# Editing a nanobody against a Pseudonocardia STAS domain

The nanobody in this study covered a patch of β-strands on a STAS domain-containing protein from Pseudonocardia, along with neighbouring loops and part of a helix. This surface mixed hydrophobic side chains with charged and polar ones.

Target sequence: MEEARPVHPPEPVTSSAREYSRDGLAEMLAVRPAPGLALLMLFGEIDLTGSADVGAWVEGQEADRVVLDLSDVGFVAARAARRLAEAQQTLRRRGSVVRVVVSGNPVLSRVLRLVGSFDLYDSVAAACR

Starting nanobody: QVQLVESGGGSAQPGGSLRLSCAVSGSLSDLLDMGWFRQAPGKQRELVARIDALLDEINYADSVKGRFTISRDNGWNTVYLQSNSLKPEDSAVYYCNVVKINRRRREVEEYWGQGTQVTVSS

A model of the two together, with the target as the first chain:
């Protein structure tokens, strides 16, 4: 249900879950553009050393819809992709719809298809609707 | 960087209309939100109308619902506020607002125009 917001501007979409992995090249930003929607943006590379931290961060998010945006991820090791599949499964068991954005990266798309049942989208906007 | 320039403000009689425009330039990738806010002297800035860019959904403040209409062009280069049935309490500086993600800085960024005055005679 959409309602006009009063006195204060709408809360900017928060970036409260911005994290830096010490042993990885990945950065993570959580944005909540609407009630019940979490946009989880990953940046950089997700190698073997960062895969557990990234997976834990993803699976710890609470929302009715979770959109995992890999548009700025250059590389995902197979073990990291499997960890993301596990995080997705955990979120789905909690009742979340999980969608994944892979924009213009056919190698990443192939890795993800080999390791899990990801619901892949070409854009954040499509995945959020 | 995003730049916002409002226009279309001015004076109106009660019951009149004004159409506000906001010209938006710069990078609009990862747009989250566009809208109009207003601020009367001595009051806090308040939401008037907004469009959620991800869901393409519109919200209005209760005080303007049914009288004001927000719209945009297909490219999000211009956002409009058609302000009908104006009342003296609508007098304020009206600001255009954009919220977007800056992927390089890993931040949510918020931009404001300099504002355009709307004055409705009492």
């Amino acid at each position: 249900m959409e309602e006009a917001r009063p006195v204060h501007p709408p809360e900017p979409v928060t970036s409260s879950a911005r994290e830096y992995s010490r042993d990885g090249l990945a950065e993570m930003l959580a944005v909540r553009p609407a009630p019940g929607l979490a946009l989880l943006m990953l940046f950089g590379e997700i190698d073997l050393t960062g895969s557990a931290d990234v997976g834990a961060w993803v699976e710890g998010q609470e929302a009715d819809r979770v959109v995992l945006d890999l548009s700025d991820v250059g590389f995902v090791a197979a073990r990291a992709a499997r960890r993301l599949a596990e995080a997705q499964q955990t979120l789905r068991r909690r009742g979340s719809v999980v969608r994944v954005v892979v924009s213009g990266n056919p190698v990443l798309s192939r890795v993800l298809r080999l390791v899990g049942s990801f619901d892949l989208y070409d854009s954040v906007a499509a995945a959020c609707r | 960087q995003v730049q916002l320039v409002e226009s279309g403000g001015g004076s109106a009689q009660p019951g009149g209309s004004l159409r506000l425009s906001c010209a938006v330039s710069g990078s609009l990738s990862d747009l989250l939100d566009m809208g109009w806010f207003r601020q009367a002297p001595g009051k806090q800035r308040e939401l008037v109308a907004r469009i959620d860019a991800l869901l393409d959904e519109i919200n209005y403040a209760d005080s303007v619902k049914g009288r004001f209409t927000i719209s945009r062009d297909n490219g999000w280069n211009t956002v409009y506020l058609q302000s009908n049935s104006l009342k003296p309490e609508d007098s304020a500086v009206y600001y255009c607002n954009v919220v977007k993600i800056n992927r390089r800085r890993r931040e949510v960024e918020e931009y404001w125009g300099q504002g355009t005055q709307v004055t409705v005679s009492s």

All structures and binding outcomes here were computed, with no measured affinities behind them. Residues are numbered sequentially along each chain, not by an antibody scheme.

In the starting model, the binder's CDR3 loop placed Ile101 on target Val31 and Met41, while its Arg103 and Arg106 formed salt bridges with target carboxylates. In CDR2, Leu54 and Leu55 lay against target Cys128. This design was the first lead.

## L32Q + D52A

The first mutant replaced binder Leu32 in CDR1, which grazed target Val13, Val31 and Pro33, and binder Asp52 in CDR2, which grazed target Pro33 and Ala34. For this variant, predicted affinity declined, and the starting design remained the current lead. No reliable binding pose emerged, and such light original contacts did not explain the loss.

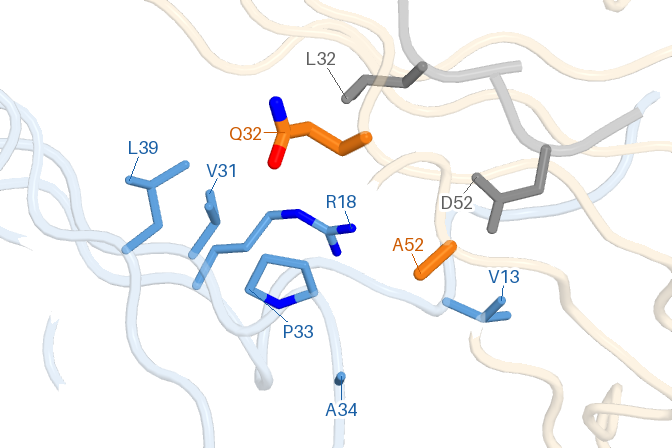
L32Q + D52A near target Val13, Val31, Pro33 and Ala34, with old side chains gray, new ones orange and target residues blue. Here and below, any dashes link polar atoms that lie close in one sampled model; the text counts only contacts that most of the models share.

## E107R

Binder Glu107, in CDR3, only brushed target Leu29 before its charge was reversed. The E107R substitution enhanced predicted affinity for the target, and this mutant became the current lead. The binder shifted its position, but Arg107 formed no lasting contact with the target, so direct interactions did not account for the gain.

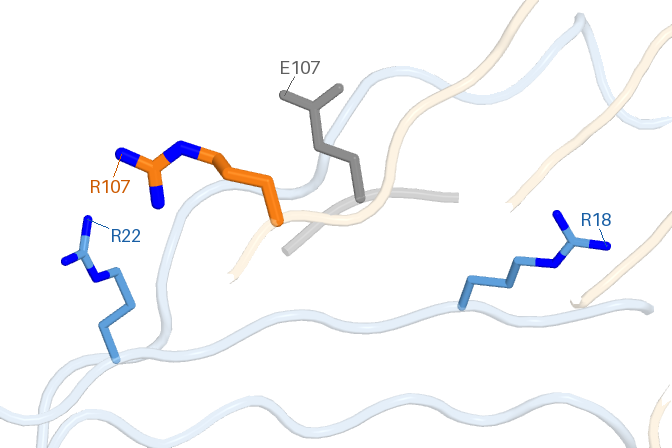
E107R, with target Arg18 and Arg22.

## E110D

This edit shortened binder Glu110, a CDR3 residue resting on target Pro9. Following E110D, modelled binding was essentially unaltered, and the edit was not kept. Asp110 had no stable partner, but the binder moved and its Val108 settled on target Val31. One contact may have compensated for the other.

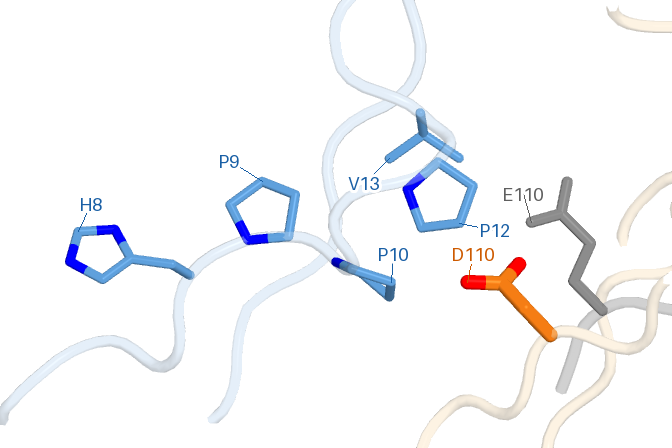
E110D beside target His8, Pro9 and Pro10.

## R103S + E110P

Two CDR3 residues changed together: Arg103, which lay on target Met41 and Phe43 and paired with target Asp69 and Asp72, and Glu110, which touched target Pro9. Carrying both edits, the nanobody was predicted to be a far weaker binder than the current lead, and it was discarded.

It could not be placed on the target with confidence. Serine lacks the reach and charge for those salt bridges, and proline restricts the backbone, so either edit could have been responsible.

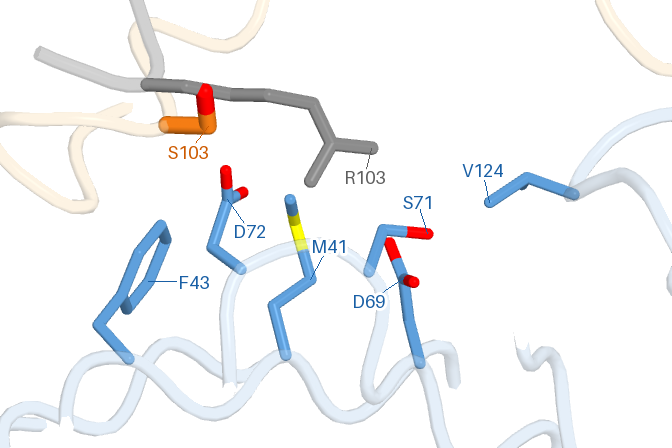
R103S laid onto the earlier design's pose, with target Met41, Phe43, Asp69 and Asp72.

## R107Y + V108I

In CDR3, Arg107, which had no steady partner, became tyrosine, and Val108, lightly touching target Val31, became isoleucine. Computed affinity fell for this variant, and neither edit was retained. Its pose was uncertain. The larger side chain at 108 or the lost charge at 107 may have disturbed the loop.

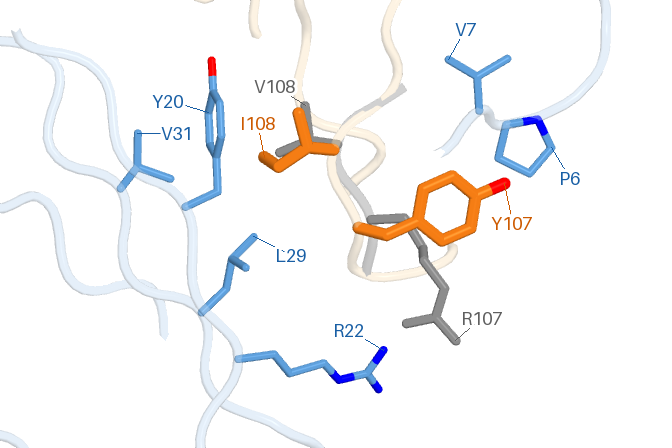
R107Y + V108I, with target Tyr20, Arg22, Leu29 and Val31.

## L55F

Binder Leu55, in CDR2, sat against target Leu37 and Cys128. The L55F substitution was about neutral with respect to predicted affinity, so leucine stayed. Phenylalanine kept both contacts and added target Ala34, while a shift brought binder Leu32 onto target Val13. The site apparently accommodated a ring without profiting from it.

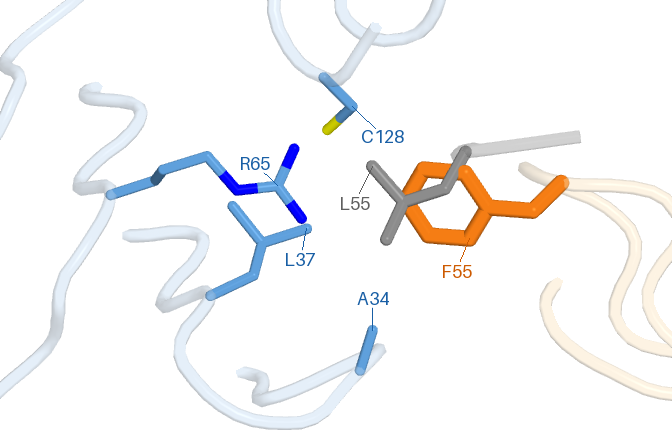
L55F among target Ala34, Leu37 and Cys128.

## R50K + I101L

These conservative edits altered Arg50 in CDR2, which skimmed target Pro33, and Ile101 in CDR3, which pressed on target Met41. Following the pair, modelled binding was reduced, and the current lead stood. No dependable pose was found, and this mutant alone could not separate the two effects.

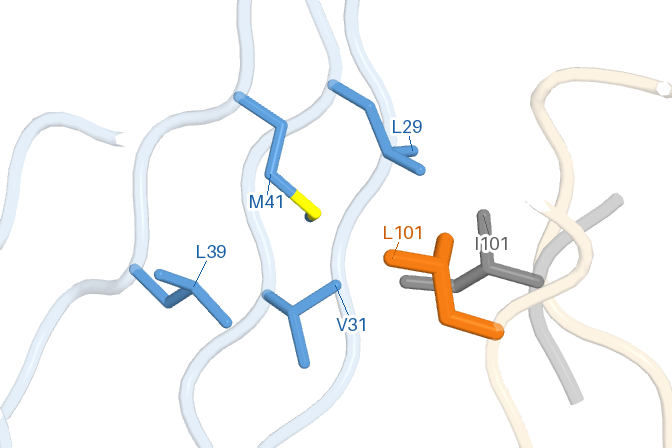
The I101L edit of the pair, with target Leu29, Val31, Leu39 and Met41.

## I101L

Binder Ile101, the partner of target Met41, was next changed alone. Carrying I101L, the nanobody was expected to bind far more weakly than the current lead, and the edit was dropped.

Again the pose was unresolved. Leucine and isoleucine are hydrophobic isomers, so the loss suggested a need for shape, perhaps isoleucine's branch next to the backbone. Why the loss was milder alongside R50K remained unexplained.

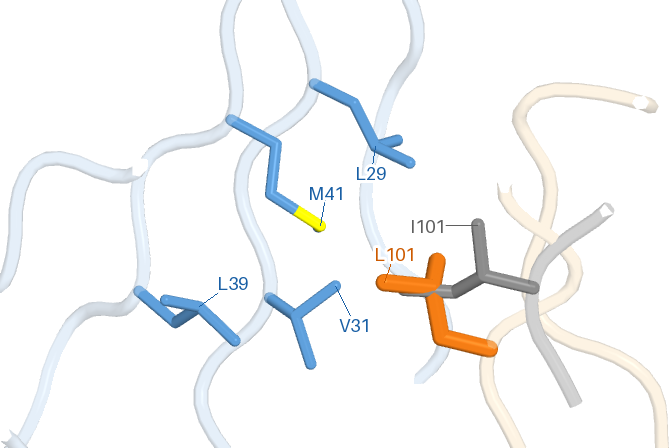
I101L alone, with target Leu29, Val31, Leu39 and Met41.

## V99E + R106V

In CDR3, Val99, which made no persistent contact, became glutamate, and Arg106, lying on target Glu27 and Phe43, became valine. For this variant, predicted affinity improved greatly, making it the current lead.

Glu99 formed a hydrogen bond to target Ser16 and a salt bridge with target Arg18. Val106 kept the old packing partners and added target Tyr20. As the pose shifted, binder Val108 and Glu110 also engaged target Arg18, by packing and a salt bridge respectively. Binder Arg50 hydrogen-bonded to the backbone of target Pro33, although binder Arg103 left target Met41. Both charge pairing and packing against aromatic rings plausibly contributed.

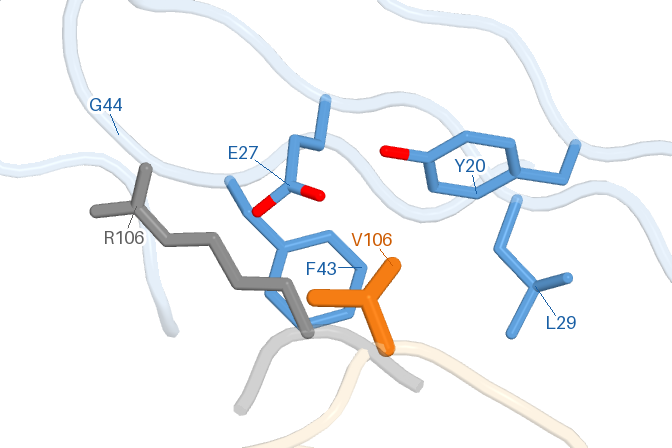
R106V, with target Tyr20, Glu27 and Phe43.

## V106R

Binder Val106, nestled against target Tyr20, Glu27 and Phe43, reverted to arginine while Glu99 remained. The substitution reduced computed affinity, and valine was retained.

Arginine made a salt bridge with target Glu27 but lost Tyr20. Binder Arg103 regained target Met41, while the binder's Arg50 hydrogen bond and Glu110 salt bridge disappeared. Valine therefore mattered in its own right, probably by allowing a pose worth more than the local charge pair.

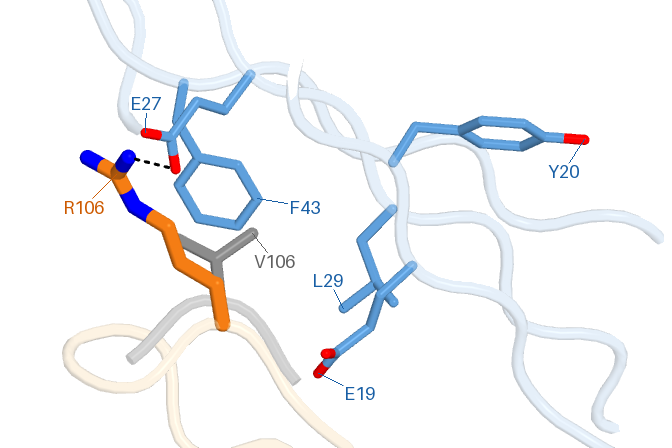
V106R, with target Tyr20, Glu27 and Phe43.

## L55I + V106F

This mutant changed binder Leu55, on target Leu37 and Cys128, and binder Val106, on target Tyr20, Glu27 and Phe43. Following these edits, predicted binding was greatly reduced, and both were rejected.

In the shifted pose, Ile55 held only Cys128 and Phe106 only Phe43. The ring may have been too bulky for valine's site, although isoleucine's different branching could also have cost packing.

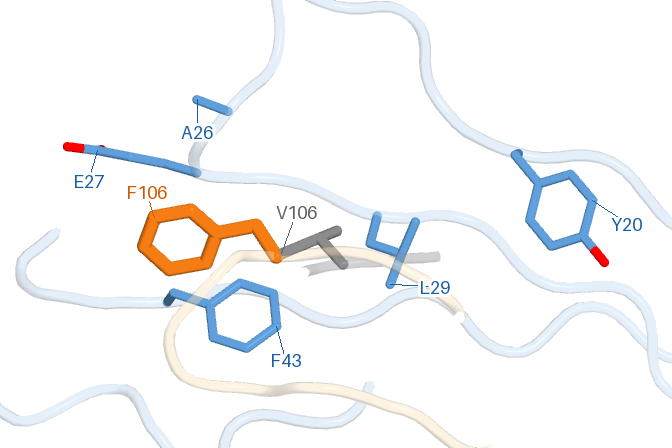
V106F, with target Tyr20, Glu27 and Phe43.

## E99F + R103Y

Aromatic residues replaced binder Glu99, bonded to target Ser16 and Arg18, and binder Arg103, which touched target Phe43 and paired with Asp69 and Asp72. With both edits, the nanobody was predicted to bind far more weakly than the current lead, which was kept. No convincing pose emerged. Neither ring can form a salt bridge, so lost charge pairing at one or both sites was a likely cause.

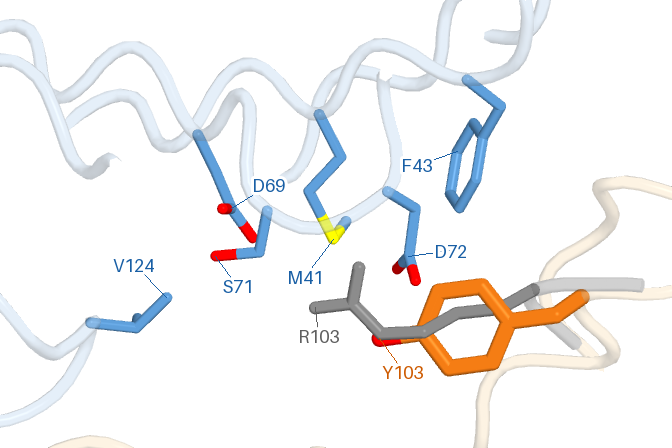
R103Y, with target Phe43, Asp69 and Asp72.

## E110Q

Binder Glu110, now touching target Pro12 and paired with target Arg18, was changed to its neutral amide. For the E110Q variant, modelled affinity held roughly steady, and glutamate stayed. Gln110 rested on target Thr14 instead. The salt bridge seemed dispensable, perhaps because binder Glu99 already paired with the same arginine.

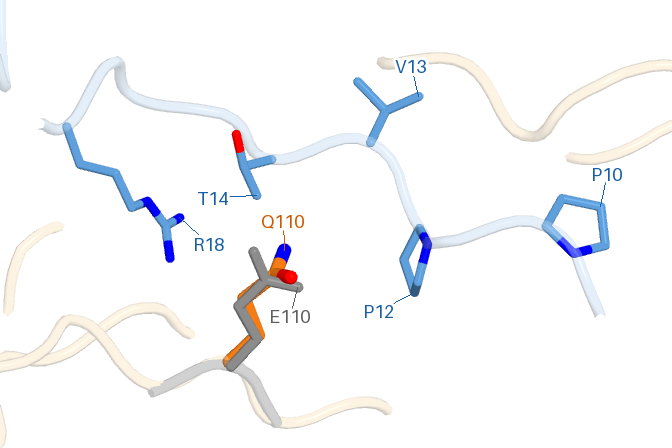
E110Q, with target Pro12, Thr14 and Arg18.

## L32F

Binder Leu32, in CDR1, lay against target Val31. The L32F substitution lowered predicted affinity and was not adopted. Phenylalanine touched the same residue, so the contacts offered no explanation, though the rigid ring may have fitted less comfortably.

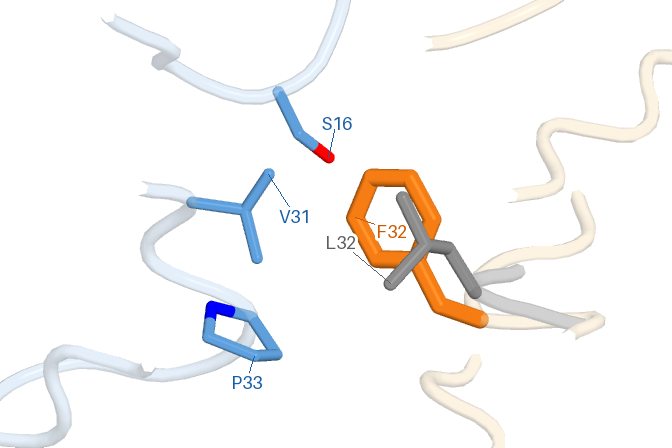
L32F, with target Ser16, Val31 and Pro33.

## S29Y + D33F

Two CDR1 residues became aromatic: Ser29, which had no regular target contact, and Asp33, which just reached target Ser16. Following these edits, computed binding was enhanced, and the mutant became the current lead.

Phe33 lay against target Ser16 and Pro33, whereas Tyr29 found no stable partner. Binder Leu32 gained target Pro33, and binder Glu99 and Glu110 added hydrogen bonds to the target's Ser16 backbone and Ser15, respectively. Binder Arg50 lost its hydrogen bond, and binder Leu54 left target Cys128. Aromatic rings stack well on proline, which offered a plausible explanation, but neither edit was tested alone.

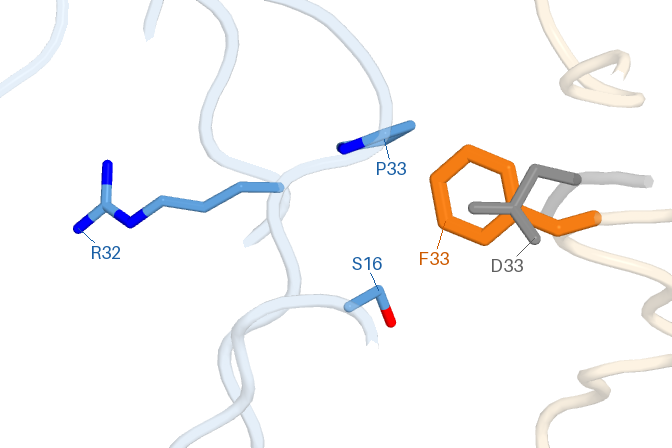
D33F, with target Ser16, Arg32 and Pro33.

## S29Y + D33F + V99E + R106V + E107R

The best design overall carried these five edits. Its interface was modelled with confidence, and it was predicted to bind far better than the starting nanobody.

Final sequence: QVQLVESGGGSAQPGGSLRLSCAVSGSLYDLLFMGWFRQAPGKQRELVARIDALLDEINYADSVKGRFTISRDNGWNTVYLQSNSLKPEDSAVYYCNVEKINRRRVRVEEYWGQGTQVTVSS

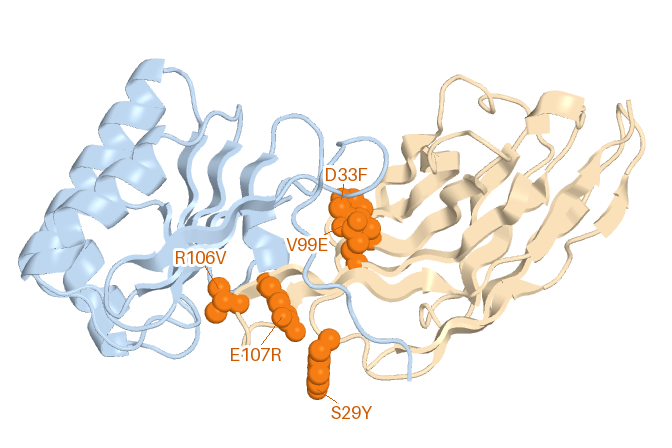
The final complex, with the target pale blue, the binder pale orange and side chains that differ from the start as orange spheres.

## What the target wants from a binder

The predictions favored a CDR3 with complementary charges at two sites: Glu99 for target Arg18, and Arg103 for target Asp69 and Asp72. Both were edited only in pairs, so their individual roles remained inferences. Single edits supported the β-branched Ile101 on target Met41 and the compact Val106 against target Tyr20 and Phe43. Binder Arg107 also helped, for reasons the contacts did not reveal.

Beyond CDR3, the models favored hydrophobic cover, with binder Leu32, Phe33 and Leu54 around target Pro33, and binder Leu55 on target Leu37 and Cys128. Binder position 55 tolerated phenylalanine, and position 110 tolerated aspartate or glutamine in the leads tested.

The predictions argued against leucine at binder position 101, arginine at 106 and phenylalanine at 32. They also disfavored L55I + V106F and the paired edits that removed the charge of Glu99 or Arg103.